How does a small helical protein grip a surface where hydrophobic side chains lie among charged ones, and loops offer backbone groups that need polar partners? That is the problem posed by this site on a phage head closure protein from Massilia.

Target sequence: MMDEKVTFQTPSAGKDSAGQVVGGWTSLDPVWADARFPTGAEVVRGGLTVATKRASFRVRARADVDTTMRLLHNGEAYDIQAVLPDSKDRRFMFVVCESAK

Starting minibinder, 68 residues: GNEEELLIVSEKDIEPFLQMAFEVLASKDIAVVDKAKATVRNYPKRKSPFLQNVLKFLEKRRAKLAAQ

Modelled complex:
């Protein structure tokens, strides 16, 4: 069920040689998604618990989303790791994400 | 691990690929990525656009881990 609202963002001026976004992010129109969050283990670093969330968002298929972009969901930014077509229903695709933290 | 990668039998079933992607993202061990790459490369239709996107994801992840 597509009941989660997400916003794709593209780098406004691209990324530098270190892969850092230059000039901020440009938002596309929000879309509905079916969000899936696997059970994740929390990672402890230096005595603090640090969690890197992993998620997939199933959205209607579109050609203008790639791995240079990120996705906002409930105020949380996710780096896009892969875009995988839904082979069972070509009208949809999966956007595999890792939180930017 | 290996048991989850051995369950990837068809591109028409997205679930094993999503599970493999989540496992790879949870790991800092390049060996996990390399094993996943080998599994995908041995799949008979690895040239399909779907499997090529899976391979692109794995190659990018490997490069990221190798640079750390």
């Amino acid at each position: 069920m597509m009941d989660e609202k997400v916003t794709f963002q593209t780098p406004s001026a691209g990324k530098d040689s270190a892969g850092q976004v230059v000039g901020g992010w440009t938002s596309l129109d929000p879309v509905w998604a079916d969000a899936r969050f696997p059970t994740g283990a929390e990672v402890v670093r230096g005595g603090l618990t640090v969690a890197t969330k992993r998620a997939s968002f199933r959205v209607r298929a579109r050609a203008d989303v790639d791995t240079t972009m990120r996705l906002l969901h409930n105020g949380e930014a996710y780096d896009i790791q892969a875009v995988l077509p839904d082979s069972k229903d070509r009208r949809f695709m999966f956007v595999v994400c890792e939180s930017a933290k | 691990g290996n048991e989850e990668e051995l369950l990837i039998v068809s591109e028409k079933d997205i679930e094993p690929f999503l599970q493999m992607a989540f496992e790879v993202l949870a790991s800092k061990d390049i060996a996990v990525v390399d094993k996943a790459k080998a599994t995908v490369r041995n799949y008979p239709k690895r040239k399909s656009p779907f499997l090529q996107n899976v391979l692109k994801f794995l190659e990018k992840r490997r490069a990221k881990l190798a640079a750390q």

All structures here are modelled, and every effect on binding reflects a computed assessment of the interface rather than an experiment. Each mutant is made from, and compared with, the reference, meaning the best design so far. Residues belong to the binder unless identified as the target's.

What do E15W and A21W do in helix 2? Glu15 forms a salt bridge with target Arg36, and Ala21 grazes target Val96. The calculation strongly disfavors the pair and finds no reliable placement for the binder. Lost charge pairing or crowding by two bulky indoles could be responsible.

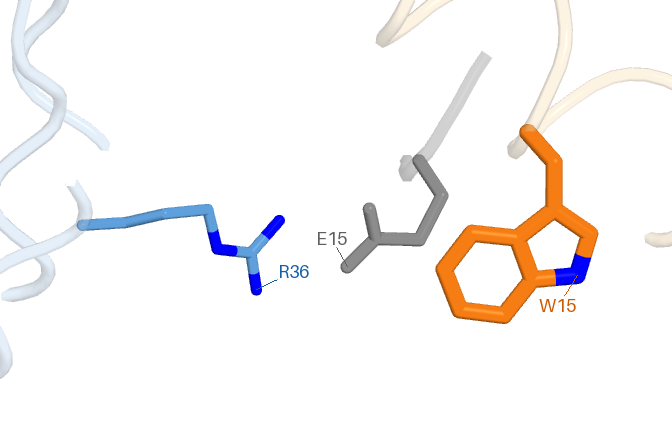
E15W is overlaid on the reference pose near target Arg36, with the old side chain gray, the new one orange and the target's residues blue. The close-ups each come from a single predicted structure, whose polar contacts are dashed; the text counts only contacts that most of the models share.

What if E15W comes with N53F instead? Besides Glu15's salt bridge, this involves the hydrogen bond from Asn53, in helix 4, to the backbone of target Val83. The mutant is far inferior by the score, and its pose is uncertain. Exchanging two polar contacts for aromatic rings may leave target groups unsatisfied.

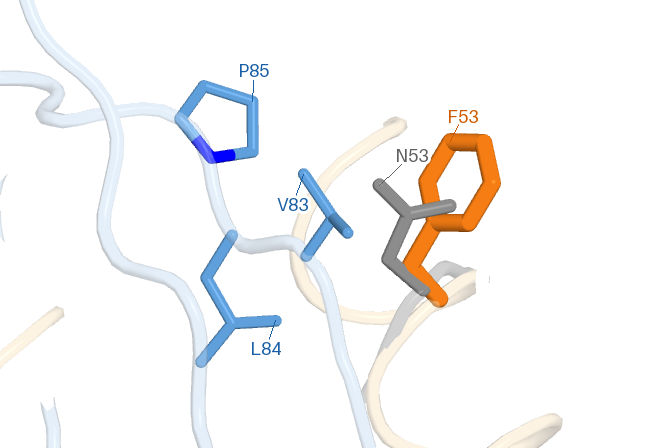
N53F is overlaid on the reference pose beside target Val83, Leu84 and Pro85.

How do F22Y and N53M fare? Phe22, in helix 2, rests against target Pro38, Arg54 and Ala55, while Asn53 bonds to the target backbone. This pair is heavily disfavored, with no dependable pose. The added hydroxyl may fit poorly, and methionine cannot replace the amide's hydrogen bond, but their effects cannot be separated.

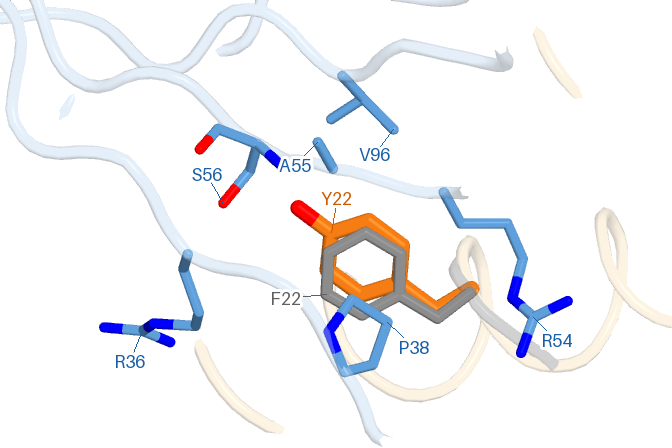
F22Y is overlaid on the reference pose among target Pro38, Arg54, Ala55 and Ser56.

What comes of N53D with R61M, both in helix 4? Asn53 bonds to target Val83, and Arg61 pairs with target Glu98. By the score, the mutant is inferior. Its placement is unresolved, though removing a salt bridge while adding negative charge near the target backbone could be costly.

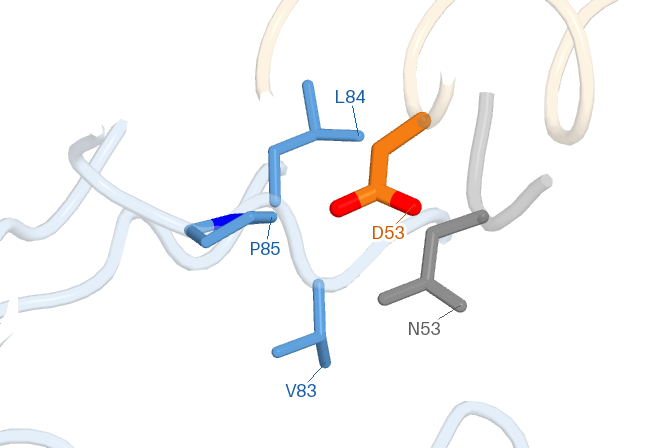
N53D appears with target Val83, Leu84 and Pro85.

And L25H with K28Q? Leu25, in helix 2, lies against target Arg54 and Gln81, whereas loop residue Lys28 has no lasting target contact. The calculation disfavors this mutant by a wide margin and settles on no pose. Histidine may be too polar to reproduce leucine's packing.

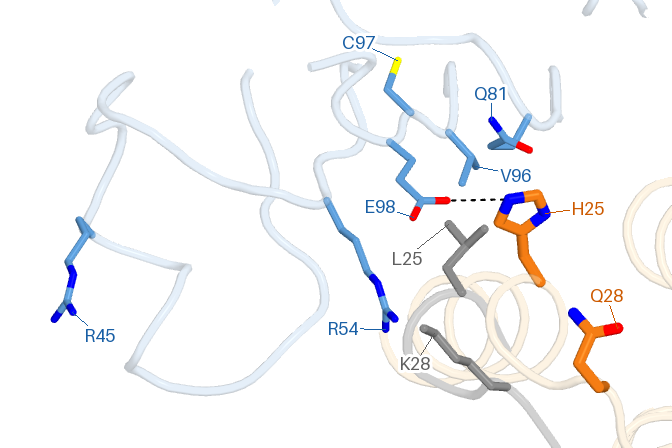
L25H and K28Q are shown with target Arg45, Arg54, Gln81 and Val96.

What happens with I8K and T39K? Neither Ile8, in a loop, nor Thr39, in helix 3, steadily touches the target. The mutant is far superior by the score and becomes the reference, carrying both lysines forward. Lys8 brushes target Ser87 and Lys88, while Lys39 makes no steady contact. Elsewhere, Gln19 now packs against target Pro38 and hydrogen-bonds to the backbone of target Phe37 and Thr39, and Arg61 loses its salt bridge. The benefit may therefore be indirect, through altered seating of the binder, and neither lysine can be credited alone.

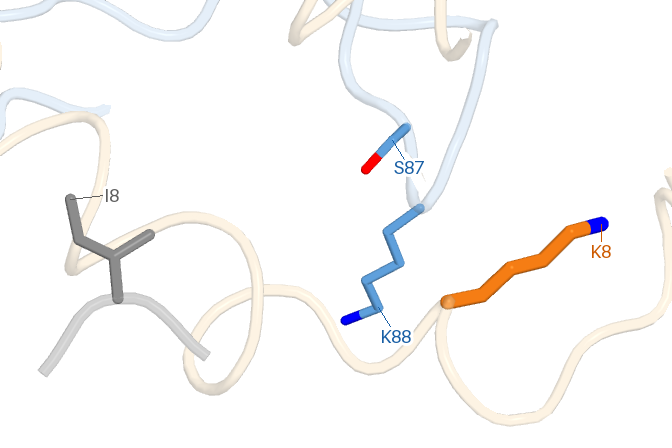
I8K is shown near target Ser87 and Lys88, with the earlier binder overlaid on the new pose.

How does this reference take L25D and V54Y? Leu25 contacts target Gln81, and Val54, in helix 4, contacts target Leu84. The result is strongly disfavored and has no trustworthy pose. A charge at one packing position or a bulky ring at the other plausibly spoils the fit.

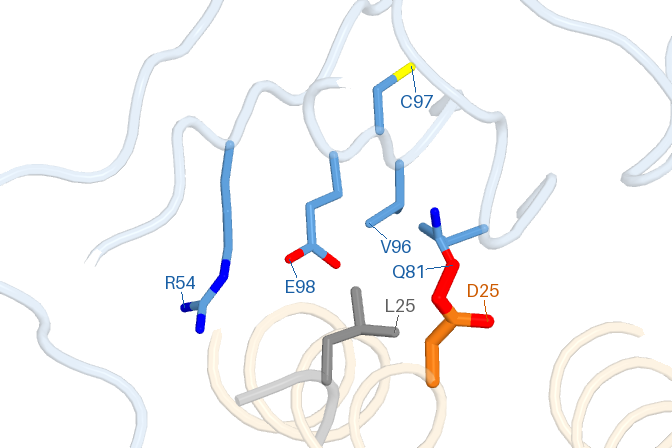
L25D appears with target Arg54, Gln81, Val96 and Glu98.

What about P16R with N53E? Pro16, in helix 2, has no steady target partner; Asn53 bonds to target Val83 and leans on target Leu84 and Pro85. The calculation favors the pair, and both mutations enter the reference. Glu53 keeps the packing without the hydrogen bond, so that bond appears dispensable, and Arg16 makes no lasting contact. Target Ser87 gains a backbone hydrogen bond from Val9 and packing from Ile14, while Pro49 loosens from target Pro85. Glutamate's longer chain may suit this patch, or removing proline may help the helix.

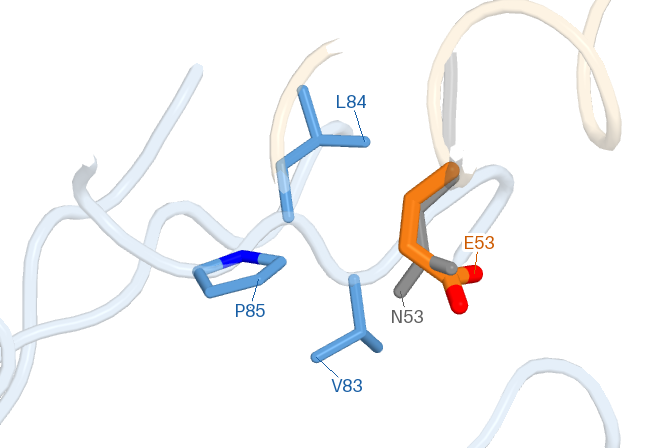
N53E is drawn beside target Val83, Leu84 and Pro85.

What is the effect of R16A and Y43H? Neither Arg16 nor loop residue Tyr43 consistently reaches the target. The score is essentially unchanged, so the reference stays. The replacements make no steady contacts either, although Lys8 stops packing against target Lys88. Arginine itself seems unnecessary at position 16.

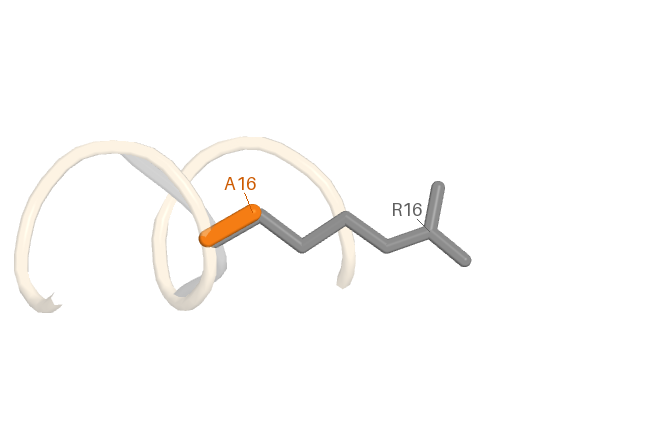
R16A is shown with no target residue close enough to draw.

Where do L7V and E53L lead? Leu7, in helix 1, skims target Ser87, and Glu53 lies over target Leu84 and Pro85. This mutant is disfavored by the calculation. Val7 has no steady contact, and Leu53 keeps only target Pro85. Lys8, Val9 and Glu11 lose interactions with target Ser87 and Lys88, which may outweigh extra packing by Leu25 and Phe50 and a restored Arg61 salt bridge.

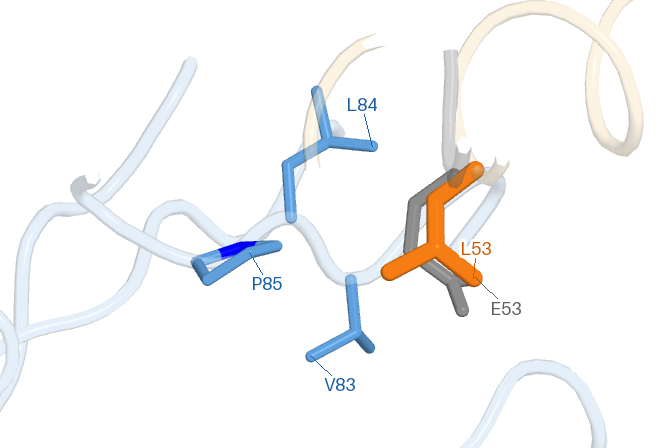
E53L appears alongside target Val83, Leu84 and Pro85.

How do L6N and E59Q compare? Leu6, in helix 1, and Glu59, in helix 4, both lack stable target contacts. The calculation neither favors nor disfavors the pair, and it is not kept. The new residues also stay off the interface, which probably explains the tolerance.

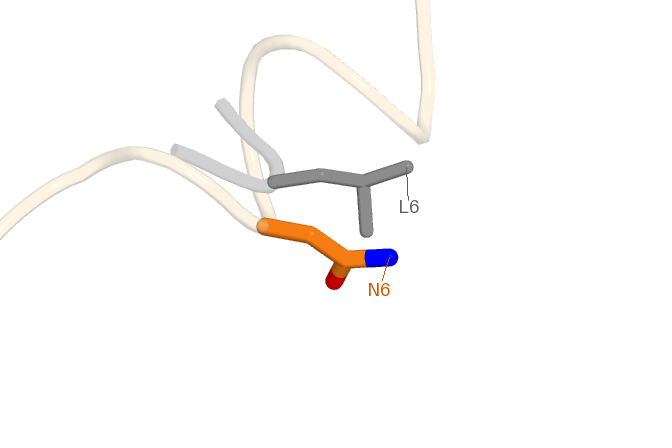
L6N is shown without target residues, as none lies nearby.

What follows from K8N with L25K? Lys8 rests on target Ser87 and Lys88, and Leu25 on target Gln81. The mutant scores as far inferior and cannot be placed reliably. Lys25 might be repelled by target Arg54, while the shorter Asn8 might give up loop contacts.

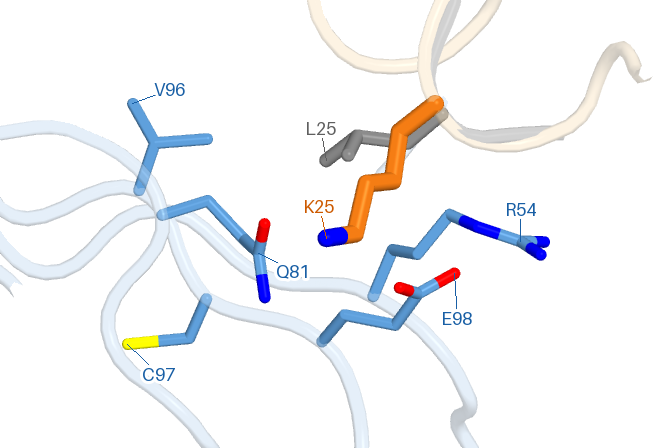
L25K is overlaid on the reference pose near target Arg54, Gln81 and Glu98.

What do Q19G and F50V bring? Gln19, in helix 2, grips the target loop from Phe37 to Thr39, and Phe50, in helix 4, covers target Leu84 and Phe94. The calculation strongly disfavors the change. Gly19 only grazes target Arg36 and Glu42, and Val50 meets target Pro85 instead. Phe22 and Glu23 gain contacts, but packing against target Ser87 and Lys88 is lost. Removing side-chain hydrogen bonds and aromatic bulk together probably lets the binder shift.

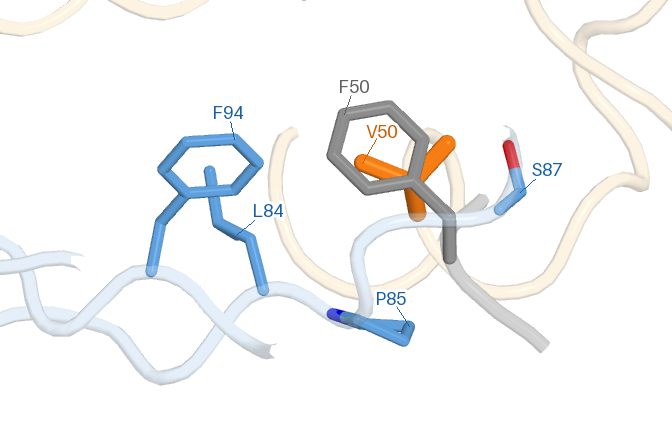
F50V is drawn with target Leu84, Pro85, Ser87 and Phe94.

And the loop mutations P44K and S48A? Neither Pro44 nor Ser48 holds a target contact. The mutant comes out about level with the reference and is set aside. Ala48 lightly touches target Ser87, while Lys44 finds no steady partner. Gains at Leu25 and Pro49 may offset packing lost at Lys8 and Ile14.

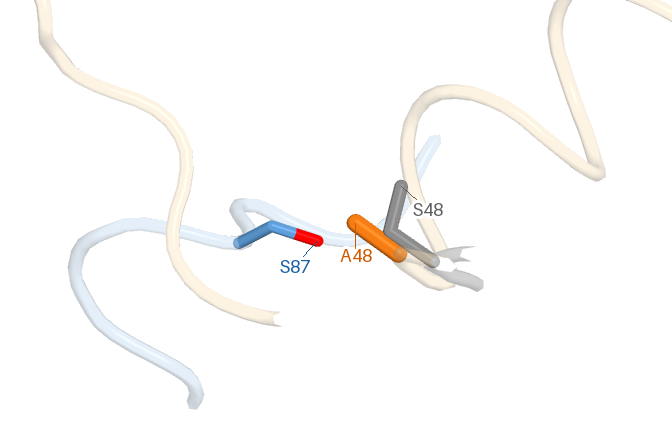
S48A appears next to target Ser87.

How does V9I behave alongside L25K? Loop residue Val9 nestles against target Ser87 and makes a backbone hydrogen bond to it, while Leu25 touches target Gln81. By the score this mutant is far inferior, with no credible pose. Two similar results with L25K cast suspicion on the lysine, though neither isolates it.

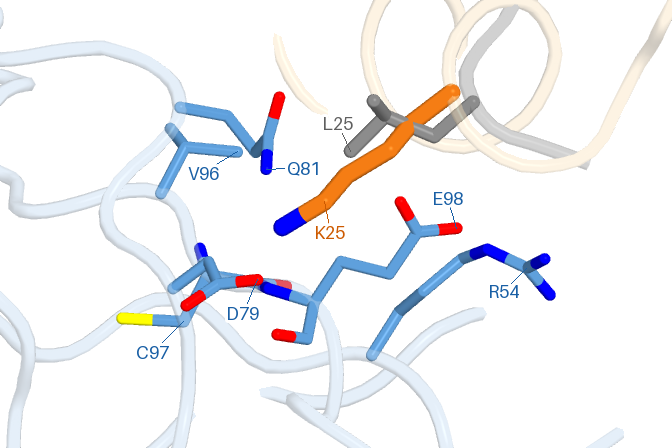
L25K is overlaid on the reference pose among target Arg54, Asp79, Gln81 and Glu98.

What do L25Y and P49Y do? Leu25 sits against target Gln81, and Pro49, in helix 4, just reaches target Pro85. The pair is heavily disfavored by the calculation, and its placement is uncertain. Either ring could crowd the interface.

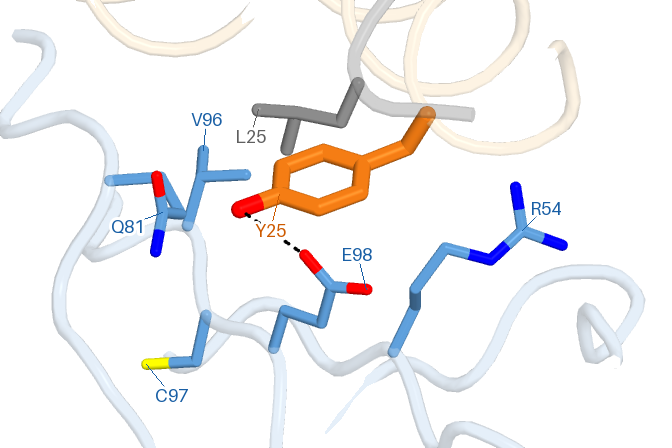
L25Y is shown with target Arg54, Gln81, Val96 and Glu98.

The best design overall carries I8K, P16R, T39K and N53E. It is far superior to the start by the score, and its interface is predicted with confidence.

Final sequence: GNEEELLKVSEKDIERFLQMAFEVLASKDIAVVDKAKAKVRNYPKRKSPFLQEVLKFLEKRRAKLAAQ

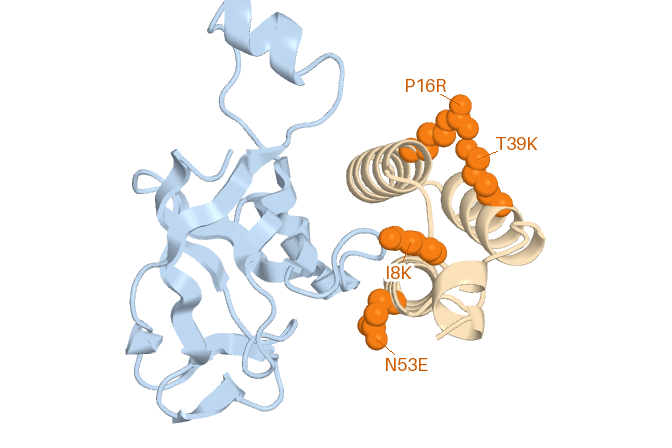
The whole final complex shows the target in pale blue and the binder in pale orange, with side chains that differ from the start as orange spheres.

What, then, does this target want? The predictions favor a hydrophobic face built from two helices. Ile14, Leu18 and Phe50 meet target Phe94; Phe50 and Val54 cover target Leu84; Phe22 lies against target Pro38 and Arg54; and Leu25 and Phe57 contact target Gln81.

Around this face, they favor polar contacts with the target's loops: an amide at position 19 for target Phe37 and Thr39, the Val9 backbone for target Ser87, and acidic residues at 4 and 11 for target Arg90 and Lys88, respectively. Glutamate suits position 53, where it spans target Leu84 and Pro85, and Lys60 hydrogen-bonds to target Thr67.

The predictions argue against charged or aromatic replacements for Leu25, extra bulk in the contact face, and shrinking Gln19 and Phe50 together, while positions 6, 16, 43, 44, 48 and 59 appear more tolerant. Because every mutation comes with a partner, these preferences for single positions remain inferences.